# Reading a Strand-and-Acid Surface: An Antibody Against a DUF2634 Domain Protein

The target is a DUF2634 domain-containing protein from Thermaceae, and the binder is an antibody Fv made of one heavy-chain and one light-chain variable domain. All structures here, and all verdicts on whether an edit helps, hurts or leaves binding unchanged, are computed, not measured.

Target sequence: MTDFGTDITEELTWHRVSGLENLARAIARRYITPRGALWYAPNYGLDLRVYLHEAVTPERLEELRILVEQECEKDPRVLFARAEVNVEPGHRLQVRIVAETDDTPVELVVSVDRLNVEVLNAYPG

Starting Fv, heavy chain then light chain: VH: EVQLQESGAELVRPGTSVKMSCKAAGYTRSFYTIGWVKQRPGHGLEWIGDILMNAGMINYNEKFKGKATLTADTSSSTAYMQLSSLTSEDSALYYCARTILMRKRYEEYWGQGTLVTVSA VL: DIVMTQSPASLSASVGETVTITCRASENVKNRLTWYQQKQGKSPQLLVYNADNLAEGVPSRFSGSGSGTQFSLKINSLQPEDFGSYYCQHYYKYPYTFGTGTKLEIK

Co-folded model of the target and the binder:
């Protein structure tokens, strides 16, 4: 029943499966996690849904962009991050995050509304 | 070893445009930023903007919007800056720079500068 | 824009002296501050990043300190090669503005 301890894909090594999470997924999880929700990592997280109503001015959008970039950079594999935050029709935000790493770069596009942070695109996926 | 190679000095007329280049020789990262800086005697250093190569993200200092246009050719690892509607205030030395400044890591490379002289 | 103000604008000192240059930001830039040295006719060179991290190859007589809005660059026991111009720059938010500069001259 729970026999997914061995994946059929050869690119999934024990080291990557057991010790290291895919960086794009690890970064994306930060944007659905409220800060303080993890007792062992109280500084972890930036729930983007909280900022939906606050990001109505260019100044607020710039502040959020900085917070998004800084949250991504908390992962030690990230050398720096750049983000774009755009207001979409229907009271939504679209956030694009690009991270430079020593290895594979990360690109993440998420859509944010009152209820959800939805990953629209992730590289690597 | 990484080098930023800028194009040569330009002597140009007011009202024209100039386009300078910055080639990131020996660079191996997939995404990387190239920034541009203006230096005039008595005015110090001014950050113009940067471009995230291979991702198309461009950020300008508002002061330079409409004056400077940043572009890139990803196949040649070359960033470009075009200055338009030139005046004597645009006469300066223009640097390109690659800078990443992280907790435990940094990369820092500067071009040699492109001197632009605007004269009637 | 965040305004970066350096003090002093110029400074005369002798070899062997200790000098301190300050940089004040008009807004909190946390530790996102660099110090550059620029010798006449050369491009800027990184000395310190993240306010207090010394770049590789930079002599230990250089040190950076500060956070928020107040930052300092200290140079112990000045050497002949230390004379030139010094700039701070923040990289907290766009535009990444430079300080007004400090010229360090031999007395």
């Amino acid at each position: 029943m729970t026999d997914f301890g061995t994946d059929i894909t050869e690119e999934l090594t024990w080291h990557r499966v057991s010790g290291l999470e895919n960086l794009a997924r690890a970064i994306a999880r930060r944007y659905i996690t409220p800060r303080g929700a993890l007792w062992y990592a109280p500084n972890y997280g930036l729930d983007l849904r909280v900022y939906l109503h606050e990001a109505v001015t260019p100044e607020r959008l710039e502040e959020l962009r900085i917070l998004v970039e800084q949250e991504c950079e908390k992962d030690p594999r990230v050398l720096f991050a750049r983000a774009e935050v755009n207001v979409e029709p229907g009271h939504r935000l679209q956030v694009r995050i690009v991270a430079e790493t020593d290895d594979t770069p990360v690109e993440l596009v998420v859509s944010v509304d009152r209820l959800n942070v939805e990953v629209l695109n992730a590289y690597p996926g | 070893e990484v080098q930023l190679q800028e194009s040569g000095a330009e002597l140009v007329r007011p009202g024209t445009s100039v386009k300078m280049s910055c080639k990131a020789a020996g660079y191996t990262r997939s995404f990387y930023t190239i920034g541009w800086v203006k230096q005039r005697p008595g005015h110090g250093l001014e950050w113009i903007g940067d471009i995230l190569m291979n991702a198309g993200m461009i950020n300008y200092n508002e002061k330079f919007k409409g004056k400077a246009t940043l572009t890139a050719d990803t196949s040649s690892s070359t960033a470009y800056m075009q200055l338009s509607s030139l005046t004597s205030e645009d006469s300066a030395l223009y640097y390109c720079a690659r800078t990443i400044l992280m907790r435990k890591r940094y990369e820092e490379y500067w071009g040699q500068g492109t001197l632009v002289t605007v004269s009637a | 824009d965040i305004v970066m103000t350096q003090s002093p604008a110029s400074l005369s000192a002798s070899v062997g002296e200790t000098v301190t240059i300050t940089c004040r930001a008009s807004e909190n830039v946390k530790n996102r501050l660099t110090w550059y040295q620029q010798k006449q006719g050369k491009s800027p060179q990184l000395l310190v990043y993240n306010a207090d991290n010394l770049a590789e190859g930079v002599p230990s007589r250089f040190s950076g300190s500060g956070s928020g809005t107040q930052f300092s660059l200290k140079i112990n026991s000045l050497q002949p090669e230390d004379f030139g111009s010094y700039y701070c720059q923040h990289y907290y938010k766009y535009p990444y503005t430079f300080g007004t500069g400090t010229k360090l001259e031999i007395k």

Residues are numbered sequentially along each chain, so antibody numbering schemes do not apply.

## The site

The modelled site on the target centers on strands. L79, F80, V98 and A99 offer greasy surface, while R82 and R96 bring positive charge and E84, E100 and E107 negative charge. Beside them lie a loop containing P105 and a helical region containing E62, I66 and E73.

In the starting model, heavy-chain F31 in CDR-H1 packs against the target's V98 and P105. In CDR-H2, heavy-chain A55 makes a backbone hydrogen bond to R96 and M57 covers several strand residues, while D50 forms a salt bridge with R82. Heavy-chain I100 in CDR-H3 rests on L79 and F80. The light chain reaches the helical side, where its R32 pairs with E73 and its Y94 meets R65 and R82.

Each step below changes the parent, meaning the best-ranked design so far.

## Heavy-chain A55E + R98Y

This step edits heavy-chain A55E in CDR-H2 and R98Y in CDR-H3. The pair ranks far lower than the parent. In the parent, A55 packs on the target's V98 as well as bonding to R96, and R98 forms a salt bridge with E100. The variant's model settles on no reliable arrangement, so its new contacts cannot be read. One plausible factor is that tyrosine lacks the positive charge that R98 offers E100. The starting design remains the parent.

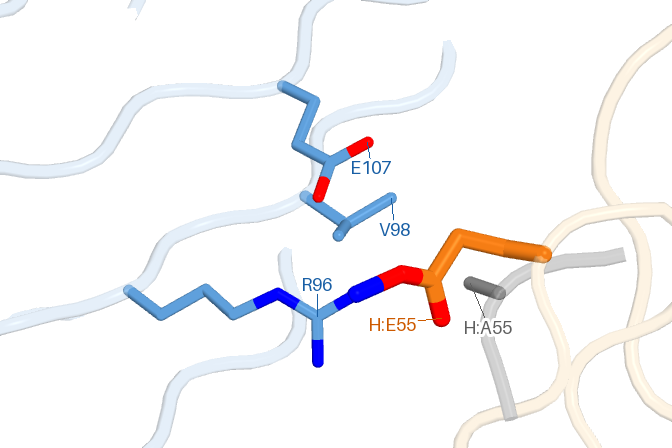
Close-up of heavy-chain A55E near target residues R96, V98 and E107, with the old side chain gray, the new one orange and the target blue. The close-ups each come from a single predicted structure, whose polar contacts are dashed; the text goes by what most predictions agree on, which may be fewer bonds.

## Heavy-chain F31Y + A55L

Here the edits are heavy-chain F31Y in CDR-H1 and A55L in CDR-H2. Together they rank far lower. The parent's F31 lies on V98 and P105, and A55 is a small residue close to V98 and R96. Again the predicted complex is too uncertain to compare contacts. Leucine's extra bulk at position 55 may be hard to fit, but the step does not separate the two edits. The parent is unchanged.

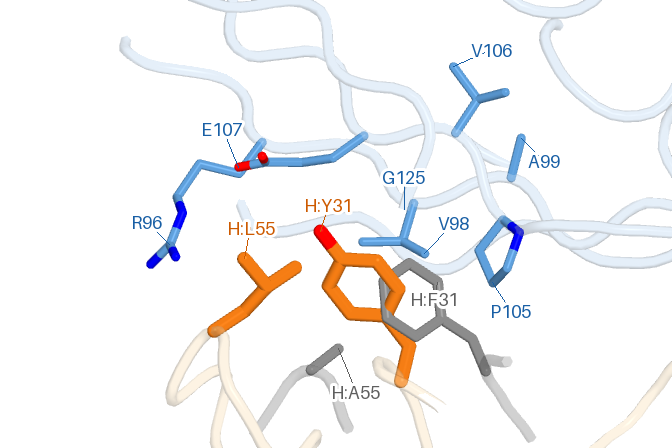
Close-up of heavy-chain F31Y and A55L near target residues R96, V98, A99, P105, V106, E107 and G125.

## Heavy-chain F31Y + D50N + M57I

Three heavy-chain edits are made: F31Y in CDR-H1, with D50N and M57I in CDR-H2. The combination ranks far lower than the parent. There, D50 forms its salt bridge with the target's R82, and M57 spreads over R82, A83, E84, R96 and V98. No trustworthy pose shows what replaces these contacts. Asparagine is uncharged, so loss of the pairing with R82 is a possible contributor. The starting design is kept.

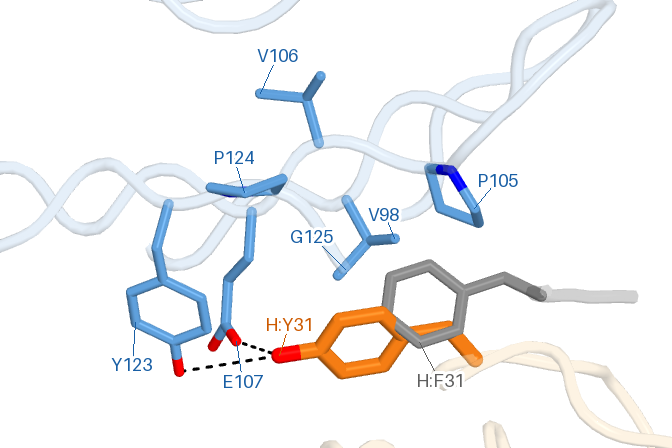
Close-up of heavy-chain F31Y near target residues V98, P105, V106, E107, Y123, P124 and G125.

## Heavy-chain F31Y + R103K

Heavy-chain F31Y is now paired with R103K in CDR-H3. This version ranks higher and becomes the parent. Y31 keeps the packing on V98 and P105, and its backbone now hydrogen-bonds to E100. At position 103, arginine has only marginal contact with the target, whereas K103 hydrogen-bonds to the backbone of E73, D75 and V78. Some contacts disappear, including the hydrogen bond from heavy-chain Y27 to E100. The new lysine bonds probably help offset them, though neither edit is tested alone. F31Y, at least, is compatible with a well-ranked design.

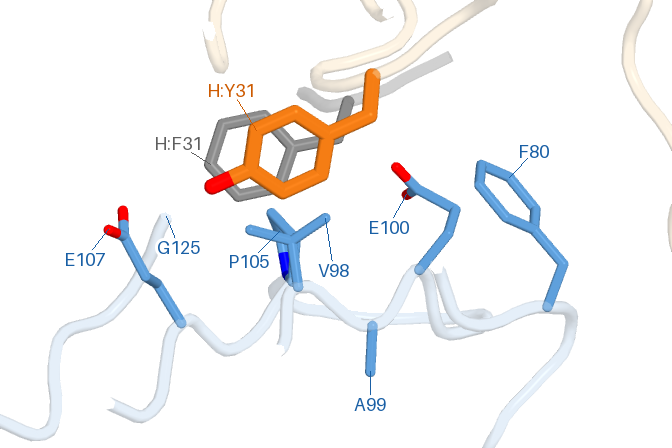
Close-up of heavy-chain F31Y near target residues F80, V98, A99, E100, P105, E107 and G125.

## Heavy-chain S30R + R105G, light-chain R32K

The edits are heavy-chain S30R in CDR-H1 and R105G in CDR-H3, plus light-chain R32K in CDR-L1. The trio ranks higher than its parent and is carried forward. S30 touches the target's P105, while R30 covers both P105 and G125. Heavy-chain position 105 has no steady contact before or after. Light-chain R32 gives up its salt bridge with E73, and K32 finds no lasting partner. The longer arginine at heavy-chain position 30 offers more surface for contact, a likely but unisolated source of the gain.

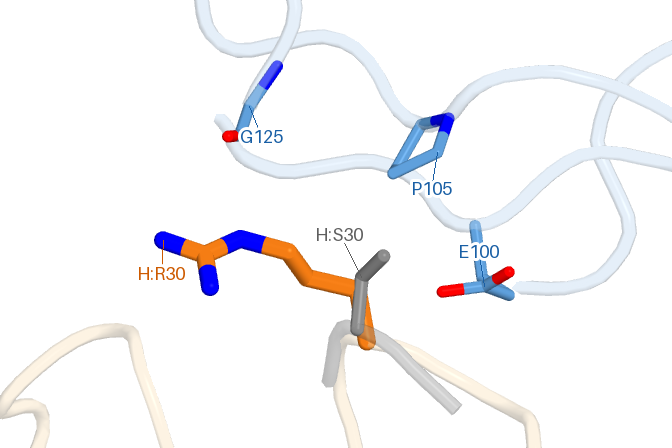
Close-up of heavy-chain S30R near target residues E100, P105 and G125.

## Heavy-chain Y31L + K104R, light-chain Y94Q

This step combines heavy-chain Y31L in CDR-H1 and K104R in CDR-H3 with light-chain Y94Q in CDR-L3. It ranks lower. L31 still packs on V98 and P105 and touches E100, but loses F80 and the backbone hydrogen bond to E100. Heavy-chain K104 rests on L79; R104 has no steady contact. Light-chain Q94 keeps its backbone bond to E62 but no longer packs on R65. Replacing two aromatic rings with smaller side chains probably reduces the packing surface. The parent stays.

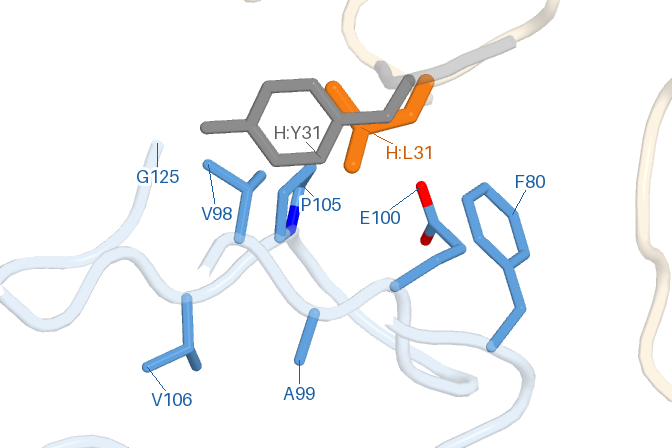
Close-up of heavy-chain Y31L near target residues F80, V98, A99, E100, P105, V106 and G125.

## Heavy-chain I100V + L101Y, light-chain N31D

Two neighbors in CDR-H3 change, heavy-chain I100V and L101Y, along with light-chain N31D in CDR-L1. The result ranks higher and is the new parent. V100 preserves the packing on F80. At position 101, leucine has no steady target contact, but Y101 packs on R82. Light-chain position 31 makes no steady contact either way. The broad tyrosine ring over R82 is the clearest new feature and may contribute, while heavy-chain Y31 also picks up A99.

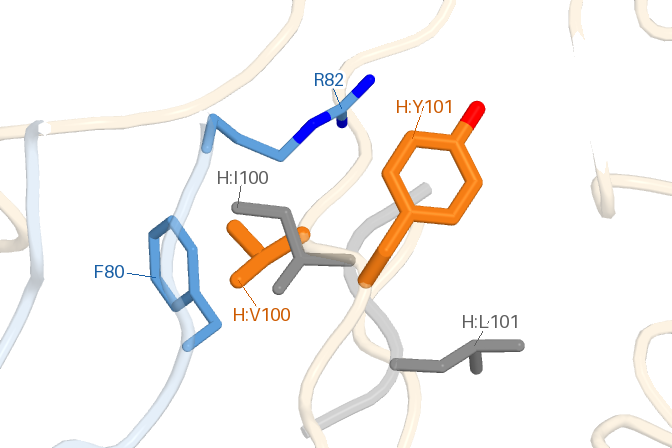
Close-up of heavy-chain I100V and L101Y near target residues F80 and R82.

## Heavy-chain R30L, light-chain Y92D + Y94F

The edits are heavy-chain R30L in CDR-H1 and light-chain Y92D and Y94F in CDR-L3. This combination ranks lower. L30 holds P105 and gains a backbone hydrogen bond to E100, but loses R30's packing on G125 and its hydrogen bond to that residue's backbone. Light-chain Y92 packs on I66, a contact that nearly vanishes with D92. F94 retains E62 and R65 but not the hydrogen bond to R82, as expected for a ring without a hydroxyl. A regained salt bridge between heavy-chain D50 and R82 does not rescue the ranking. The parent is retained.

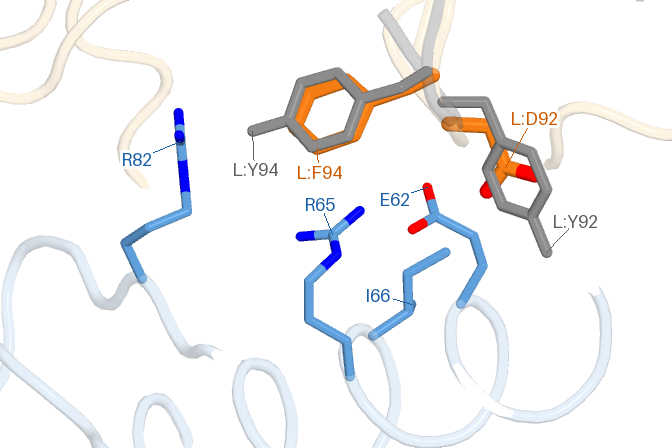
Close-up of light-chain Y92D and Y94F near target residues E62, R65, I66 and R82.

## Heavy-chain R29Q + V100T, light-chain Y92D

Edited here are heavy-chain R29Q in CDR-H1 and V100T in CDR-H3, with light-chain Y92D in CDR-L3. The variant ranks far lower. All three positions lose their steady contacts: R29 with E100, V100 with F80, and light-chain Y92 with I66. Heavy-chain Y31 also loses F80, A99 and its backbone bond to E100. Putting more polar side chains against F80 and I66 is a reasonable, though unseparated, explanation. The design before this step remains the parent.

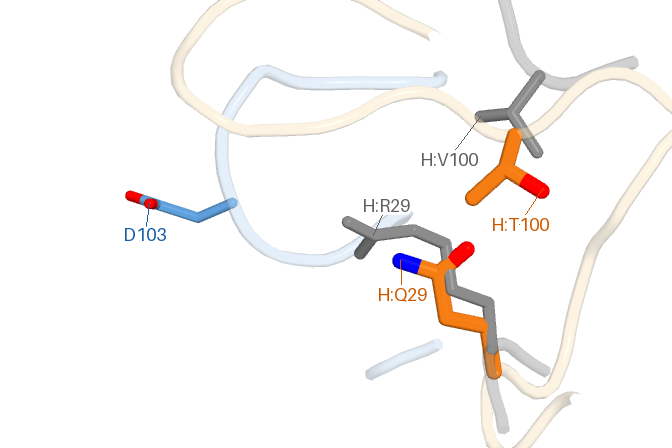
Close-up of heavy-chain R29Q and V100T near target residue D103, with the old binder laid onto the new pose.

## Heavy-chain Y101G, light-chain Y94M

This step makes heavy-chain Y101G in CDR-H3 and light-chain Y94M in CDR-L3. It ranks far lower than the parent. Y101 packs on R82, while G101 only grazes L79 and F80. Light-chain M94 still packs on R65 but loses both hydrogen bonds, the backbone one to E62 and the one to R82. New contacts, including a salt bridge from heavy-chain R29 to E100, are not enough. Glycine has no side chain with which to replace the tyrosine's packing, which may be part of the cost. Nothing is carried forward.

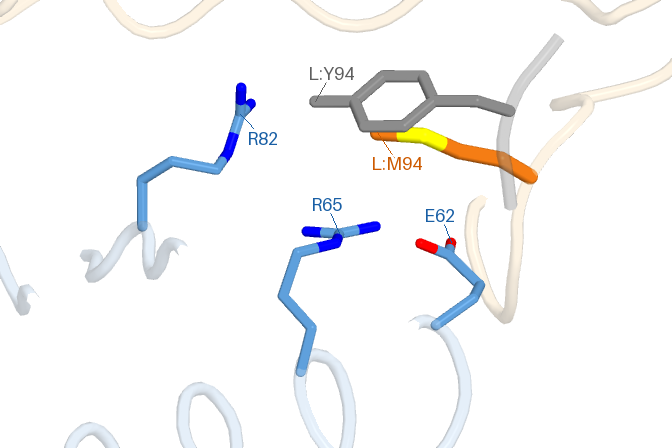
Close-up of light-chain Y94M near target residues E62, R65 and R82.

## Heavy-chain R29K + R30K + V100L

All three edits are on the heavy chain: R29K and R30K in CDR-H1 and V100L in CDR-H3. The set ranks lower. K29 still packs on E100, and K30 still packs on P105 and G125, but the hydrogen bond from R30 to the backbone of G125 is gone. L100 loses steady contact with F80, even though heavy-chain L52 and Y101 now touch that residue. Positive charge is kept at positions 29 and 30, so charge alone does not appear to account for the parent's advantage. The parent stays in place.

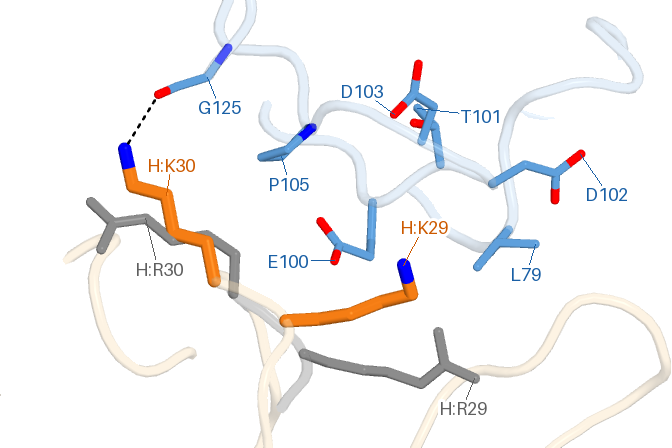
Close-up of heavy-chain R29K and R30K near target residues L79, E100, T101, D102, D103, P105 and G125.

## Heavy-chain Y101R + M102L, light-chain A55D

Heavy-chain Y101R and M102L alter CDR-H3, and light-chain A55D alters CDR-L2. The variant ranks level with the parent, which is retained. L102 keeps M102's packing on L79 and F80, a simple exchange of greasy side chains. Light-chain position 55 has no steady contact in either form. R101, however, replaces tyrosine's packing with a positive charge near the target's own R82. That should be unfavorable, and the contacts do not show what compensates.

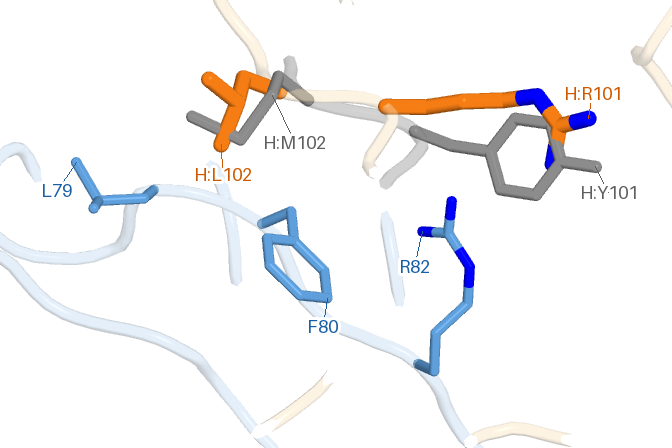
Close-up of heavy-chain Y101R and M102L near target residues L79, F80 and R82.

## Heavy-chain Y31R + L52N, light-chain Y94W

The edits are heavy-chain Y31R in CDR-H1 and L52N in CDR-H2, plus light-chain Y94W in CDR-L3. Together they rank far lower. In the parent, Y31 packs on F80, V98, A99 and P105, L52 packs on R82, and light-chain Y94 engages E62, R65 and R82. The variant yields no dependable model of the replacements. A charged arginine is probably a poor substitute for tyrosine on that mostly greasy patch. The parent is unchanged.

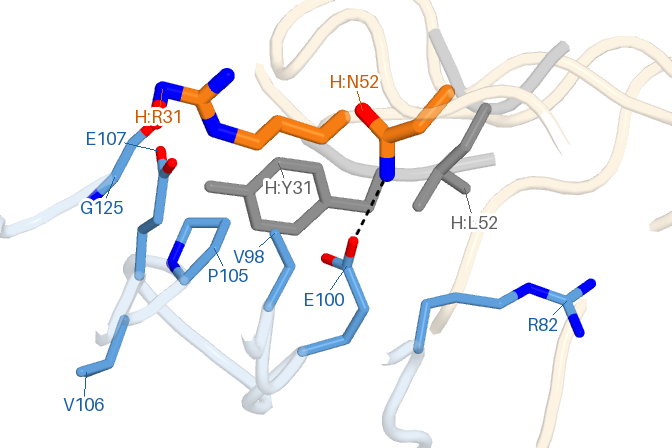
Close-up of heavy-chain Y31R and L52N near target residues R82, V98, E100, P105, V106, E107 and G125.

## Heavy-chain L52Q + V100A + Y101R

Heavy-chain L52Q in CDR-H2 joins V100A and Y101R in CDR-H3. This trio ranks far lower. The parent's L52 and Y101 pack on R82, and V100 packs on F80; the variant's own contacts cannot be modelled with confidence. Since Y101R also occurs in a variant that ranks level, suspicion falls more on L52Q, V100A or the combination. Both of those edits reduce greasy surface. The parent is kept.

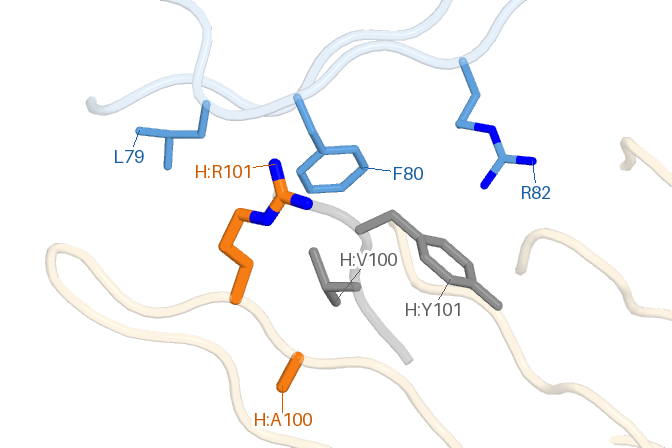
Close-up of heavy-chain V100A and Y101R near target residues L79, F80 and R82, with the variant laid onto the earlier design's pose.

## Heavy-chain L52T, light-chain Y96W

This step pairs heavy-chain L52T in CDR-H2 with light-chain Y96W in CDR-L3. It ranks lower. T52 exchanges leucine's packing on R82 for a hydrogen bond to it, and heavy-chain T33 and D50 also engage R82. Meanwhile, light-chain W96 loses Y96's hydrogen bond to R82, and light-chain Y92 loses I66. The added polar contacts apparently do not make up for the losses. The parent remains.

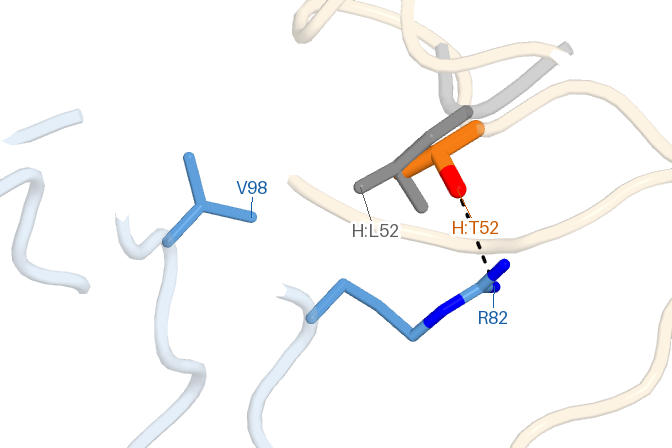
Close-up of heavy-chain L52T near target residues R82 and V98.

## Heavy-chain R30P + Y31V

Adjacent CDR-H1 residues change in this step: heavy-chain R30P and Y31V. The pair ranks far lower than the parent. P30 keeps P105 but loses both contacts with G125. V31 retains V98 and P105, yet loses F80, A99 and the backbone hydrogen bond to E100. Two salt bridges appear, from R29 to E100 and from D50 to R82, without restoring the ranking. Valine's smaller surface plausibly explains part of the lost packing. The parent stands.

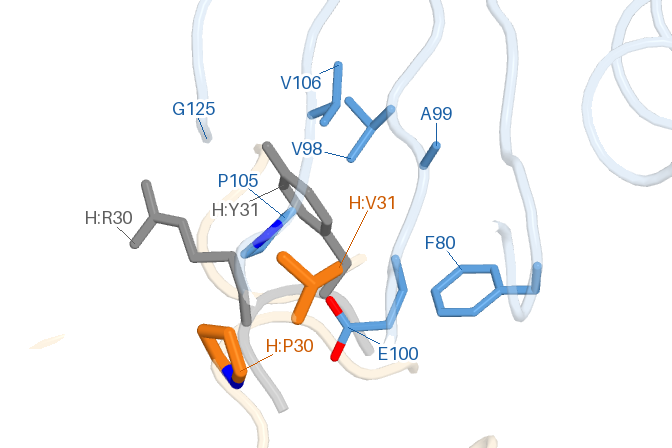
Close-up of heavy-chain R30P and Y31V near target residues F80, V98, A99, E100, P105, V106 and G125.

## The final design

The best-ranked design is the one carrying heavy-chain S30R, F31Y, I100V, L101Y, R103K and R105G with light-chain N31D and R32K. Its predicted ranking is far higher than that of the starting Fv, and its modelled interface is confident.

Final Fv, heavy chain then light chain: VH: EVQLQESGAELVRPGTSVKMSCKAAGYTRRYYTIGWVKQRPGHGLEWIGDILMNAGMINYNEKFKGKATLTADTSSSTAYMQLSSLTSEDSALYYCARTVYMKKGYEEYWGQGTLVTVSA VL: DIVMTQSPASLSASVGETVTITCRASENVKDKLTWYQQKQGKSPQLLVYNADNLAEGVPSRFSGSGSGTQFSLKINSLQPEDFGSYYCQHYYKYPYTFGTGTKLEIK

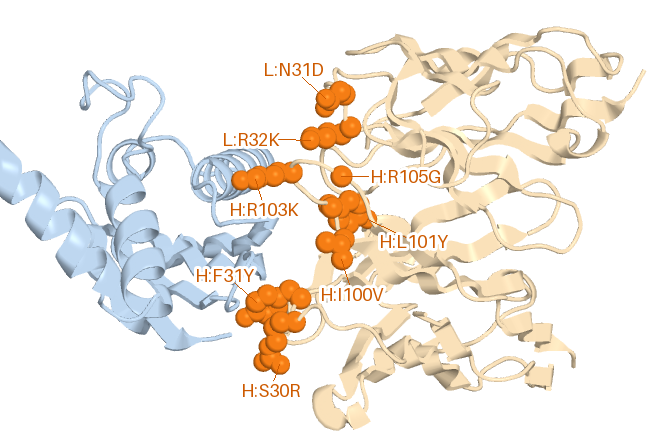
The whole final complex, with the target pale blue, the binder pale orange and the side chains that differ from the start shown as orange spheres.

## What this target wants from a binder

Every step joins at least two edits, so these lessons are tendencies that the predictions favor, not measured effects of single residues.

The center of the interface favors an aromatic residue at heavy-chain position 31. Tyrosine spans F80, V98, A99 and P105 there, while the variants with leucine, valine or arginine all rank lower. Beside it, arginine at position 30 reaches P105 and G125; leucine, lysine and proline each lose part of that contact. Position 29 is best left as arginine near E100, since glutamine and lysine both appear in lower-ranked sets.

In CDR-H3, position 100 favors a mid-sized greasy side chain against F80. Valine serves, whereas threonine, alanine and leucine occur only in lower-ranked variants. Position 101 suits tyrosine over R82 and may tolerate arginine, but the glycine variant fares badly. Methionine or leucine can cover L79 and F80 from position 102, and lysine at 103 can bond to the target's backbone. In CDR-H2, the predictions favor keeping leucine at 52 and small alanine at 55.

On the light chain, tyrosines at 92, 94 and 96 meet I66, R65 and R82. The predictions advise against aspartate at 92, and no replacement tried at 94 or 96 accompanies a gain. Above all, avoid trading this broad packing for isolated polar contacts: several variants gain salt bridges and still rank lower.